The target is a helix-turn-helix protein from Halomonas.

Target sequence: MPRRKPTDEEKRRMWAAISKAAMDYHDHHQERGLGVLIADDAGVKAQSVSDWKSLKTAPSDKILIRLASKYGVSAAELAGEDAPTQAGLATDEALRLAGELTSTVTKAALPEGSVEQFSAVMEKAHELVMQGKGEDEAYGILFRYALAIREEAPPTD

Starting minibinder sequence: RSERFLRRLSAFLRRLAERADRGERITSDELREAFRELLRSTGVDPQYEPFSEFLDRFVEAVERAQQ

Computed backbone of the complex, before any changes:
């Protein structure tokens, strides 16, 4: 049992971390039905999970440890230490650029691209942006990369 | 963090590719919601437009792979 009551922001981070870990564990990447799976994993009623999602309550430390053990993550992660935050504001421009580059290049070079090709281009685009490449340089590199993987794996499209 | 984003994106896309290769059905709504959750988990607003066009093309690619 926590000694102090968590804030609404802390409860939101806990829910985000728990729901993310459960989605990864169950390979269930939609919100419908997720609460029932989490309730089963935690050994609680579905209403308790609904209350966590609505920030009405927070899971106890005992429950966090149980879920962390099952999901293969640390209890600290579920307590919100690695929860998604607006910290991405410092990287919003990087993600914006990566998205625009990926969209432009896949439209131009991979109009009938496979899931694997799109994944590879997105990963490369993000890598180039995080290396500090300018937009024009990143575009040139990414476009050549997309053409290369198109030539390498033609059989799916 | 870029490393955290890259790791989660790679795992997400790899998992989807493996499901599609096994012939497992993945609905368009599942894909869109899962991708929005990925953006949210990295601190990006899921309504943020830089990925919307890519998401549409990505969903189309998954649908082709499932046919």
């Amino acid at each position: 049992m926590p000694r102090r009551k968590p804030t609404d922001e802390e409860k939101r981070r806990m829910w985000a971390a728990i729901s993310k870990a459960a989605m990864d564990y169950h390979d269930h990447h939609q919100e419908r039905g997720l609460g029932v799976l989490i309730a089963d994993d935690a050994g609680v009623k579905a209403q308790s999970v609904s209350d966590w999602k609505s920030l009405k309550t927070a899971p106890s430390d005992k429950i966090l440890i149980r879920l962390a053990s099952k999901y293969g993550v640390s209890a600290a992660e579920l307590a919100g230490e690695d929860a998604p935050t607006q910290a991405g504001l410092a990287t919003d421009e990087a993600l914006r650029l990566a998205g625009e580059l990926t969209s432009t290049v896949t439209k131009a070079a991979l109009p009938e691209g496979s899931v694997e090709q799109f994944s590879a281009v997105m990963e490369k685009a993000h890598e180039l942006v995080m290396q500090g490449k300018g937009e024009d340089e990143a575009y040139g590199i990414l476009f050549r990369y997309a053409l290369a993987i198109r030539e390498e794996a033609p059989p799916t499209d | 963090r870029s490393e955290r984003f890259l790791r989660r994106l790679s795992a997400f896309l790899r998992r989807l590719a493996e499901r599609a290769d096994r012939g497992e059905r993945i609905t368009s709504d599942e894909l869109r919601e899962a991708f929005r959750e990925l953006l949210r988990s990295t601190g990006v607003d899921p309504q943020y437009e830089p990925f919307s066009e890519f998401l549409d093309r990505f969903v189309e690619a998954v649908e082709r792979a499932q046919q």

All structures and binding effects here are model predictions, and experiments might show something different.

The predicted binding outcome for Glu30→Ser/Ala34→Asn/Ala61→Ile, compared with the starting binder, is a loss. The variant cannot be placed reliably. Positions 30 and 34 in helix 2 have no lasting target contact, whereas Ala61 in helix 3 rests on target Val115 and Phe118, where a branched side chain may not fit.

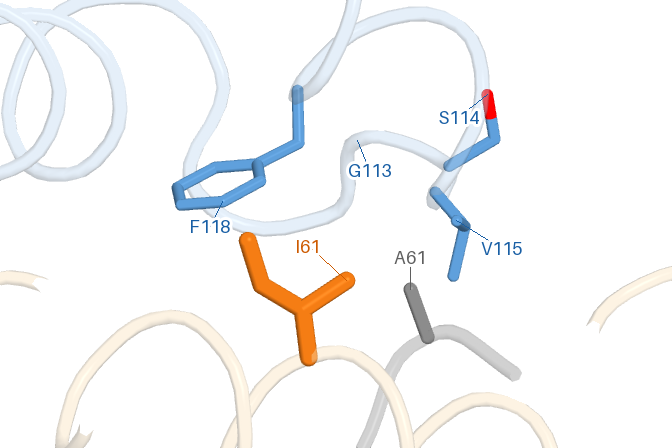
Ala61→Ile near target Val115 and Phe118, with the old side chain gray, the new one orange and target residues blue. The close-ups each come from a single predicted structure, whose polar contacts are dashed; the discussion ignores those that don't recur across predictions.

Variant Ala20→Leu behaves in the model as a binder about equivalent to the parent sequence, which stays. The longer helix 1 side chain only grazes target Val115, apparently too little to matter. The pose shifts, bringing binder Phe54 against target Met122.

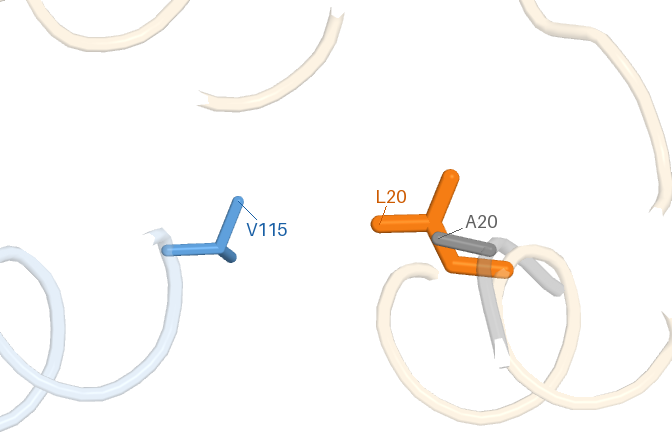
Ala20→Leu beside target Val115.

The modelled interaction of Arg15→Leu/Glu30→Asn/Val44→Ser loses strength against the parent sequence, and its placement is uncertain. Leucine cannot reproduce Arg15's salt bridge with target Asp27 or its hydrogen bond to the Asp24 backbone. Serine also replaces a nonpolar loop residue that lies against target Leu95.

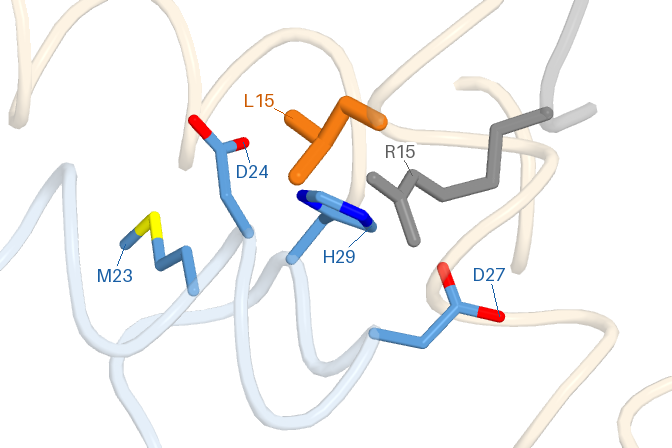
Arg15→Leu near target Asp24 and Asp27.

For Asp21→Ala/Ala34→Arg/Glu53→Gln, the predicted outcome is a loss, with no dependable pose. Removing Asp21 should ease repulsion from target Glu116. However, Glu53 hydrogen-bonds to target Ser103 and pairs with Lys107, and neutral glutamine cannot form that salt bridge.

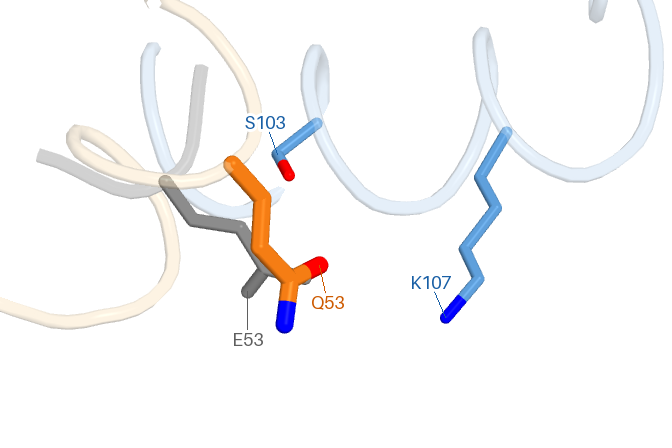
Glu53→Gln near target Ser103 and Lys107.

Variant Arg1→Ser/Leu6→Met/Ser10→Lys behaves as an improved binder in the model and becomes the parent sequence. Where Leu6 only brushes target His126, flexible Met6 settles against Met122, Glu123 and His126. Lys10 forms a salt bridge with target Glu123, which serine hardly reaches, while Ser1 skims target Thr91. Binder Ser2 gains a hydrogen bond to target His126, and binder Arg4 pairs with target Asp24. The credit cannot be divided among the edits.

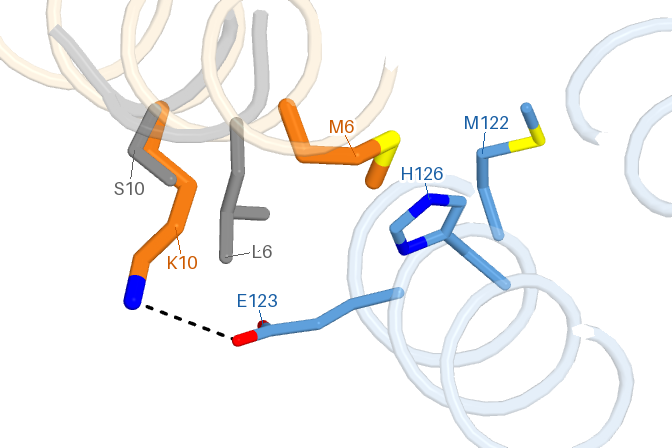
Leu6→Met and Ser10→Lys beside target Met122, Glu123 and His126.

The computed interaction of Glu3→Asp/Arg7→Trp/Arg15→Pro weakens relative to the parent sequence, and no reliable pose emerges. Tryptophan gives up Arg7's salt bridge with target Glu77. Proline cannot make Arg15's hydrogen bond to the target Tyr25 backbone and probably disrupts helix 1.

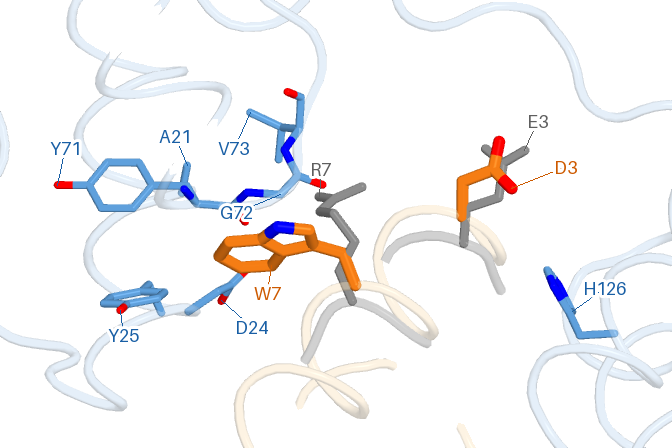
Arg7→Trp and Glu3→Asp with target residues including Tyr25, Val73 and His126.

The predicted outcome for Phe58→Ile is a gain, and the edit is kept. In helix 3, phenylalanine contacts target Val115 and Phe118, while isoleucine here retains only Phe118. Binder Arg7 and Arg15 also lose contacts. The contacts do not explain the gain, although a smaller nonpolar side chain may let the helix sit more comfortably.

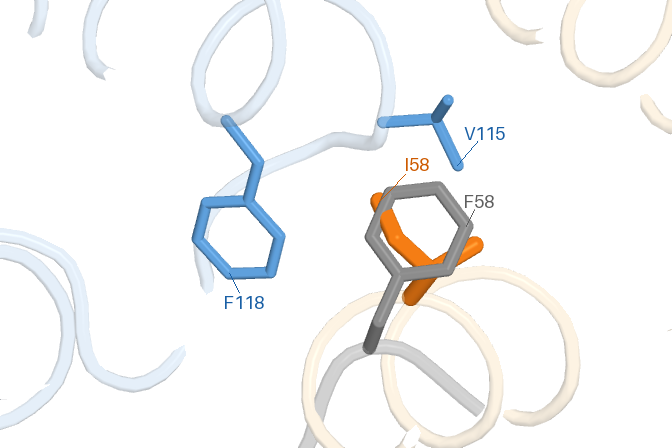
Phe58→Ile beside target Val115 and Phe118.

Variant Phe5→Leu/Arg7→Met/Ala61→Gln is modelled as a severely compromised binder, lacking a trustworthy pose. Leucine offers target Leu95 less surface than Phe5 does. Glutamine puts a longer, polar group where Ala61 fits against target Ser114, Val115 and Phe118, again suggesting crowding.

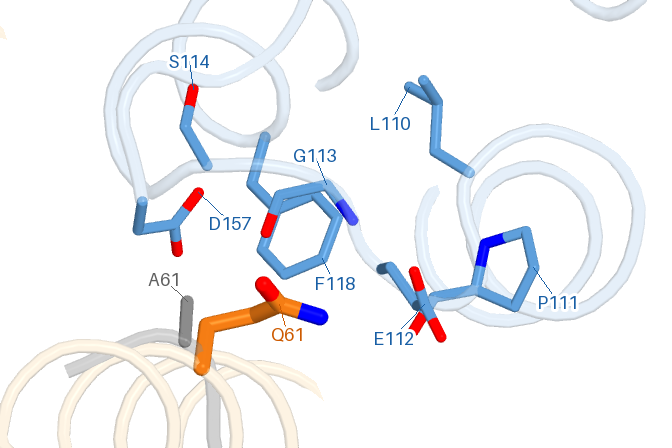
Ala61→Gln near target Ser114 and Phe118.

The predicted interaction of Arg4→Leu/Arg40→Asn/Phe54→Leu loses strength against the parent sequence. Arg4's salt bridge with target Glu77 disappears, and position 40 remains out of contact. Phe54 spans target Thr102, Phe118 and Met122, but leucine reaches only Thr102. Binder Met6 and Ala61 lose packing too, which a new hydrogen bond from binder Tyr48 to target Glu100 apparently cannot offset.

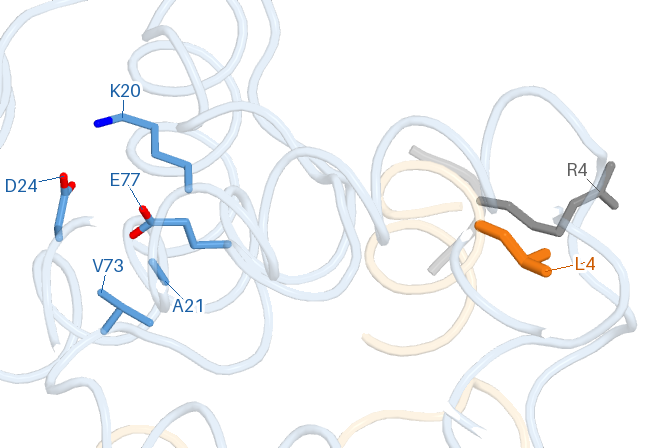
Arg4→Leu near target Asp24 and Glu77.

The computed outcome for Ser1→Lys/Glu3→Lys/Arg64→Glu is a large loss, with the binder's position unresolved. Positions 1 and 3 have only faint contacts, but Arg64 lies along target Glu112 and hydrogen-bonds to the Gly113 backbone. Glutamate cannot donate that bond and may repel the target's acid.

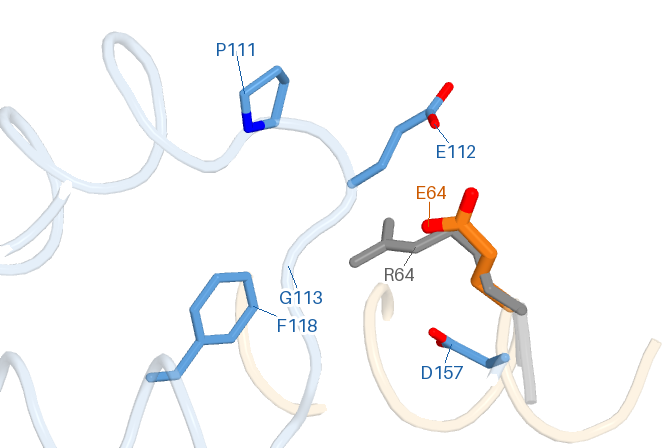
Arg64→Glu near target Glu112 and Gly113.

Variant Glu3→Leu/Lys10→Asn is predicted to bind about as well as the parent sequence, and is not adopted. Leu3 makes fuller contact with target His126 than glutamate does. Asn10 trades the salt bridge with target Glu123 for a hydrogen bond to Ser119. These changes may roughly cancel.

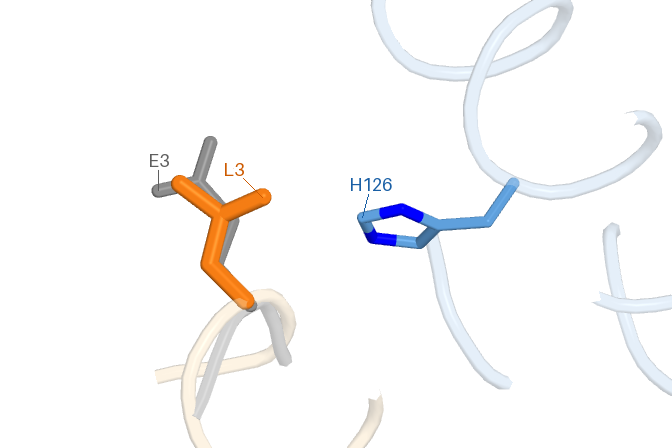
Glu3→Leu beside target His126.

The modelled interaction of Tyr48→Phe gains strength over the parent sequence, and the edit carries forward. Tyrosine in this loop rests on target Arg96, and phenylalanine keeps that contact while adding Leu95. Removing the hydroxyl plausibly lets the ring settle closer to nonpolar surface.

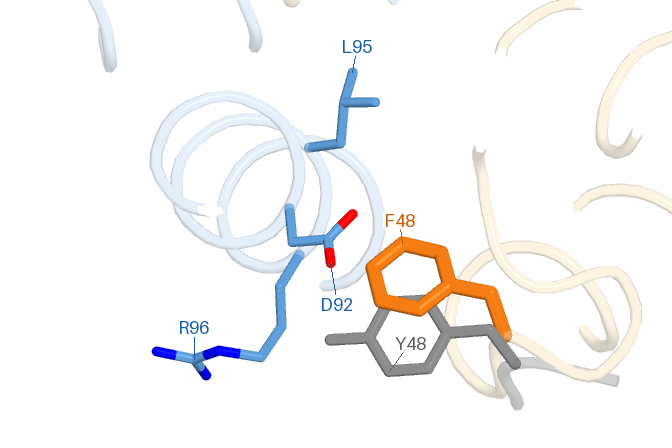
Tyr48→Phe beside target Leu95 and Arg96.

For Ala20→Leu/Glu53→Asp, the predicted outcome is a gain, and both edits stay. Leu20 again only grazes target Val115. Asp53 keeps the negative charge but replaces a salt bridge to target Lys107 with slight contacts to Ser103 and Lys107. Binder Ala17 and Ile58 lose contact with target Val115. Leu20's neutral result on an earlier parent points tentatively to Asp53, but the contacts offer no explanation.

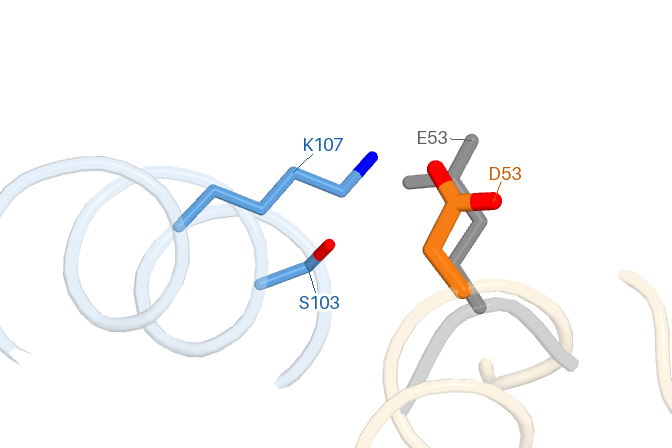
Glu53→Asp near target Ser103 and Lys107.

Variant Glu3→Ala/Ser52→Val/Arg57→Asn behaves as an improved binder in the model and becomes the parent sequence. Position 3 stays marginal, and position 52 makes no steady contact. Asn57 preserves arginine's hydrogen bond to target Thr106 and its packing on Phe118, while shedding backbone bonds and contact with the like-charged Lys107. The pose shifts: binder Pro50 meets target Gly99, binder Asp53 bonds to target Ser103, and binder Ile58 regains target Val115, though some packing is lost elsewhere. The shorter side chain may help reseat helix 3.

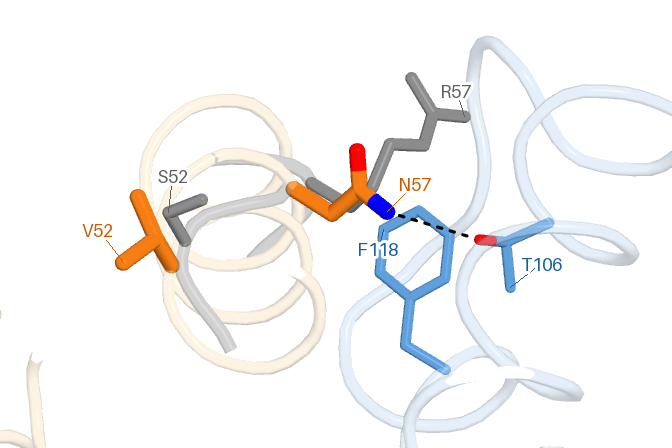
Arg57→Asn and Ser52→Val, with target Thr106 and Phe118.

The predicted interaction of Phe54→Leu/Arg64→Lys is far weaker than that of the parent sequence. Leu54 lets go of target Phe118 and Met122 and scarcely reaches Thr102. Lys64 forms a salt bridge with target Glu112 but drops the Gly113 backbone bond. Binder Ile58 also leaves target Val115 and Phe118, suggesting that helix 3 loosens.

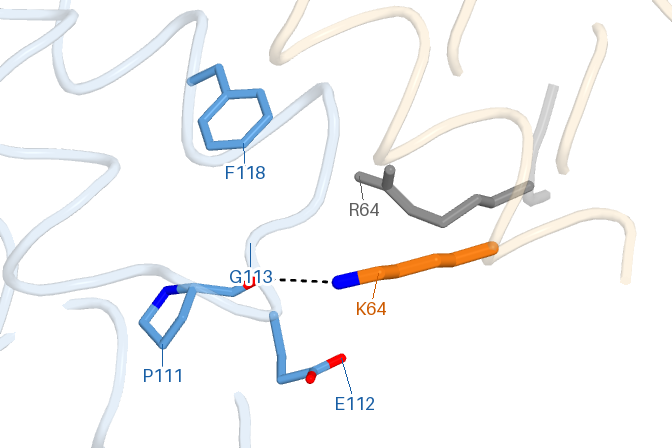
Arg64→Lys near target Glu112 and Gly113.

The modelled outcome for Ser2→Gln/Leu9→Ser/Ala61→Lys is a large loss, without a credible pose. Small Ser2 fits against target Leu95 and hydrogen-bonds to His126, and Ala61 sits against target Ser114 and Phe118. Longer residues may crowd either site. Leu9 hardly meets target Met122, but serine could weaken helix 1.

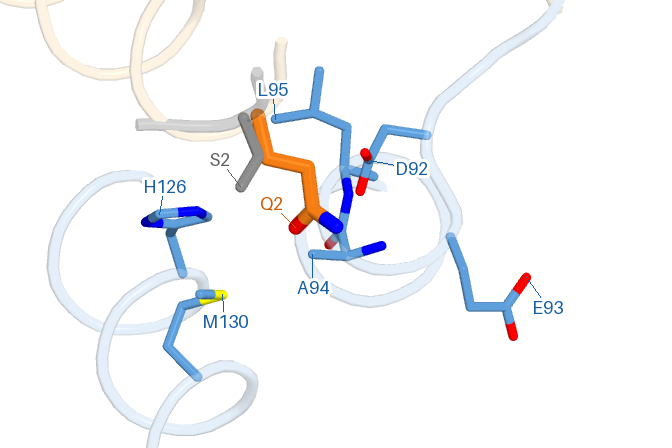
Ser2→Gln near target Leu95 and His126.

Variant Thr42→His/Glu49→Pro/Leu55→Ile is predicted to be an improved binder, and all three edits are retained. None of these positions contacts the target steadily before or after, so the contacts give no reason. Proline at the start of helix 3 might stiffen the binder in a useful shape.

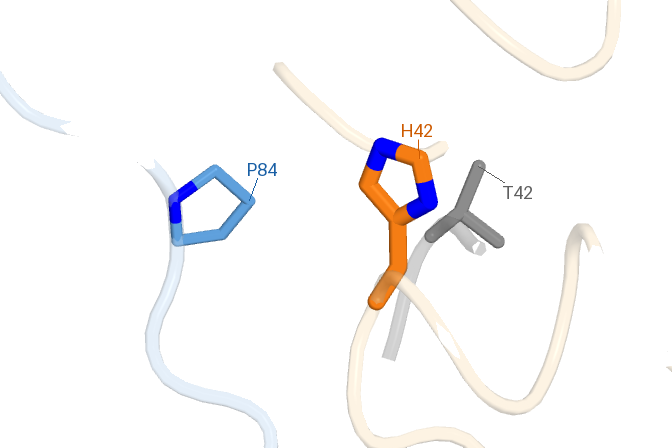
Thr42→His, shown with target Pro84.

The computed interaction of Arg4→Met/Phe54→Met loses much strength against the parent sequence. Met4 cannot form a salt bridge with target Glu77. Met54 keeps target Met122 but loses Thr102 and Phe118, so, like leucine, it seems unable to cover the patch that the aromatic ring spans.

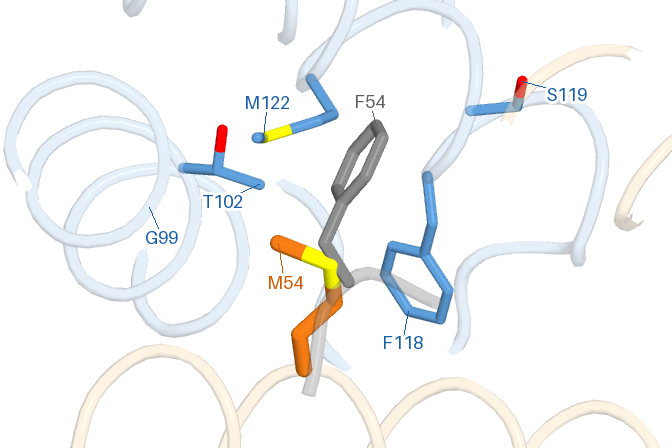
Phe54→Met near target Thr102, Phe118 and Met122.

The predicted outcome for Leu13→Phe/Arg14→Met/Arg64→Lys is a large loss. Phe13 touches the same target residues as leucine, Val115 and Ser119, and Met14 only brushes the target. Lys64 loses arginine's hydrogen bonds to the backbone of target Glu112 and Gly113, perhaps because its single amine cannot match the broader guanidinium group. Binder Asp53 also loses its bonds to target Ser103 and Lys107, and binder Ile58 leaves target Val115.

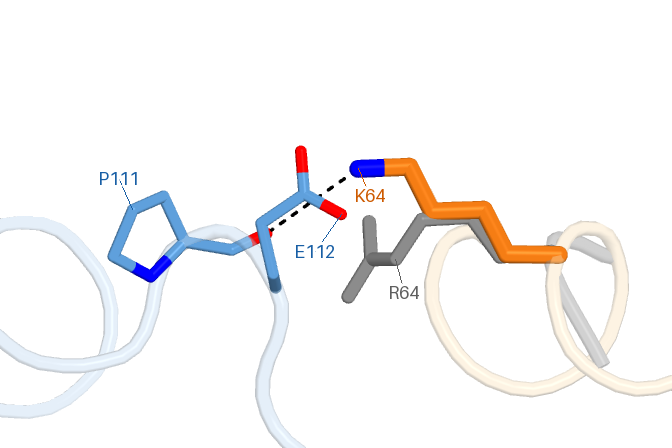
Arg64→Lys beside target Pro111 and Glu112.

The best design is the parent sequence established by Thr42→His/Glu49→Pro/Leu55→Ile. It is predicted to bind far better than the starting binder, with a confidently modelled interface.

Its sequence is: SSARFMRRLKAFLRRLAERLDRGERITSDELREAFRELLRSHGVDPQFPPFVDFIDNIVEAVERAQQ

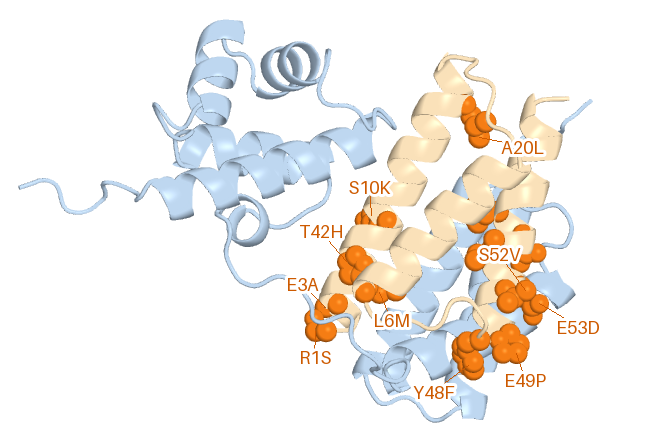
The final complex, with the target pale blue, the binder pale orange and side chains that differ from the start as orange spheres.

The predictions favor a nonpolar center formed by binder helices 1 and 3 and the loop before helix 3. Binder Phe5, Met6 and Phe51 cover target Leu95, with the latter two also reaching Met122, while binder Leu13, Leu16 and Ile58 surround target Val115. Binder Phe54 spans target Thr102, Phe118 and Met122. The clearest single-edit preferences are isoleucine over phenylalanine at binder position 58, and phenylalanine over tyrosine at 48, beside target Arg96.

Around this center, the predictions favor matched polar groups. Binder Arg4 and Lys10 pair with target Glu77 and Glu123, although Lys10 appears replaceable. Binder Ser2 bonds to target His126, binder Asp53 to target Ser103 and Lys107, binder Asn57 to target Thr106, and binder Arg64 to the target backbone at Glu112 and Gly113.

The edits to avoid are those that enlarge binder Ala61, remove the ring at 54, neutralize Arg4 or replace Arg64, even with lysine. Each appears repeatedly in variants with weaker predicted binding, but always alongside other edits, so its individual cost remains an inference.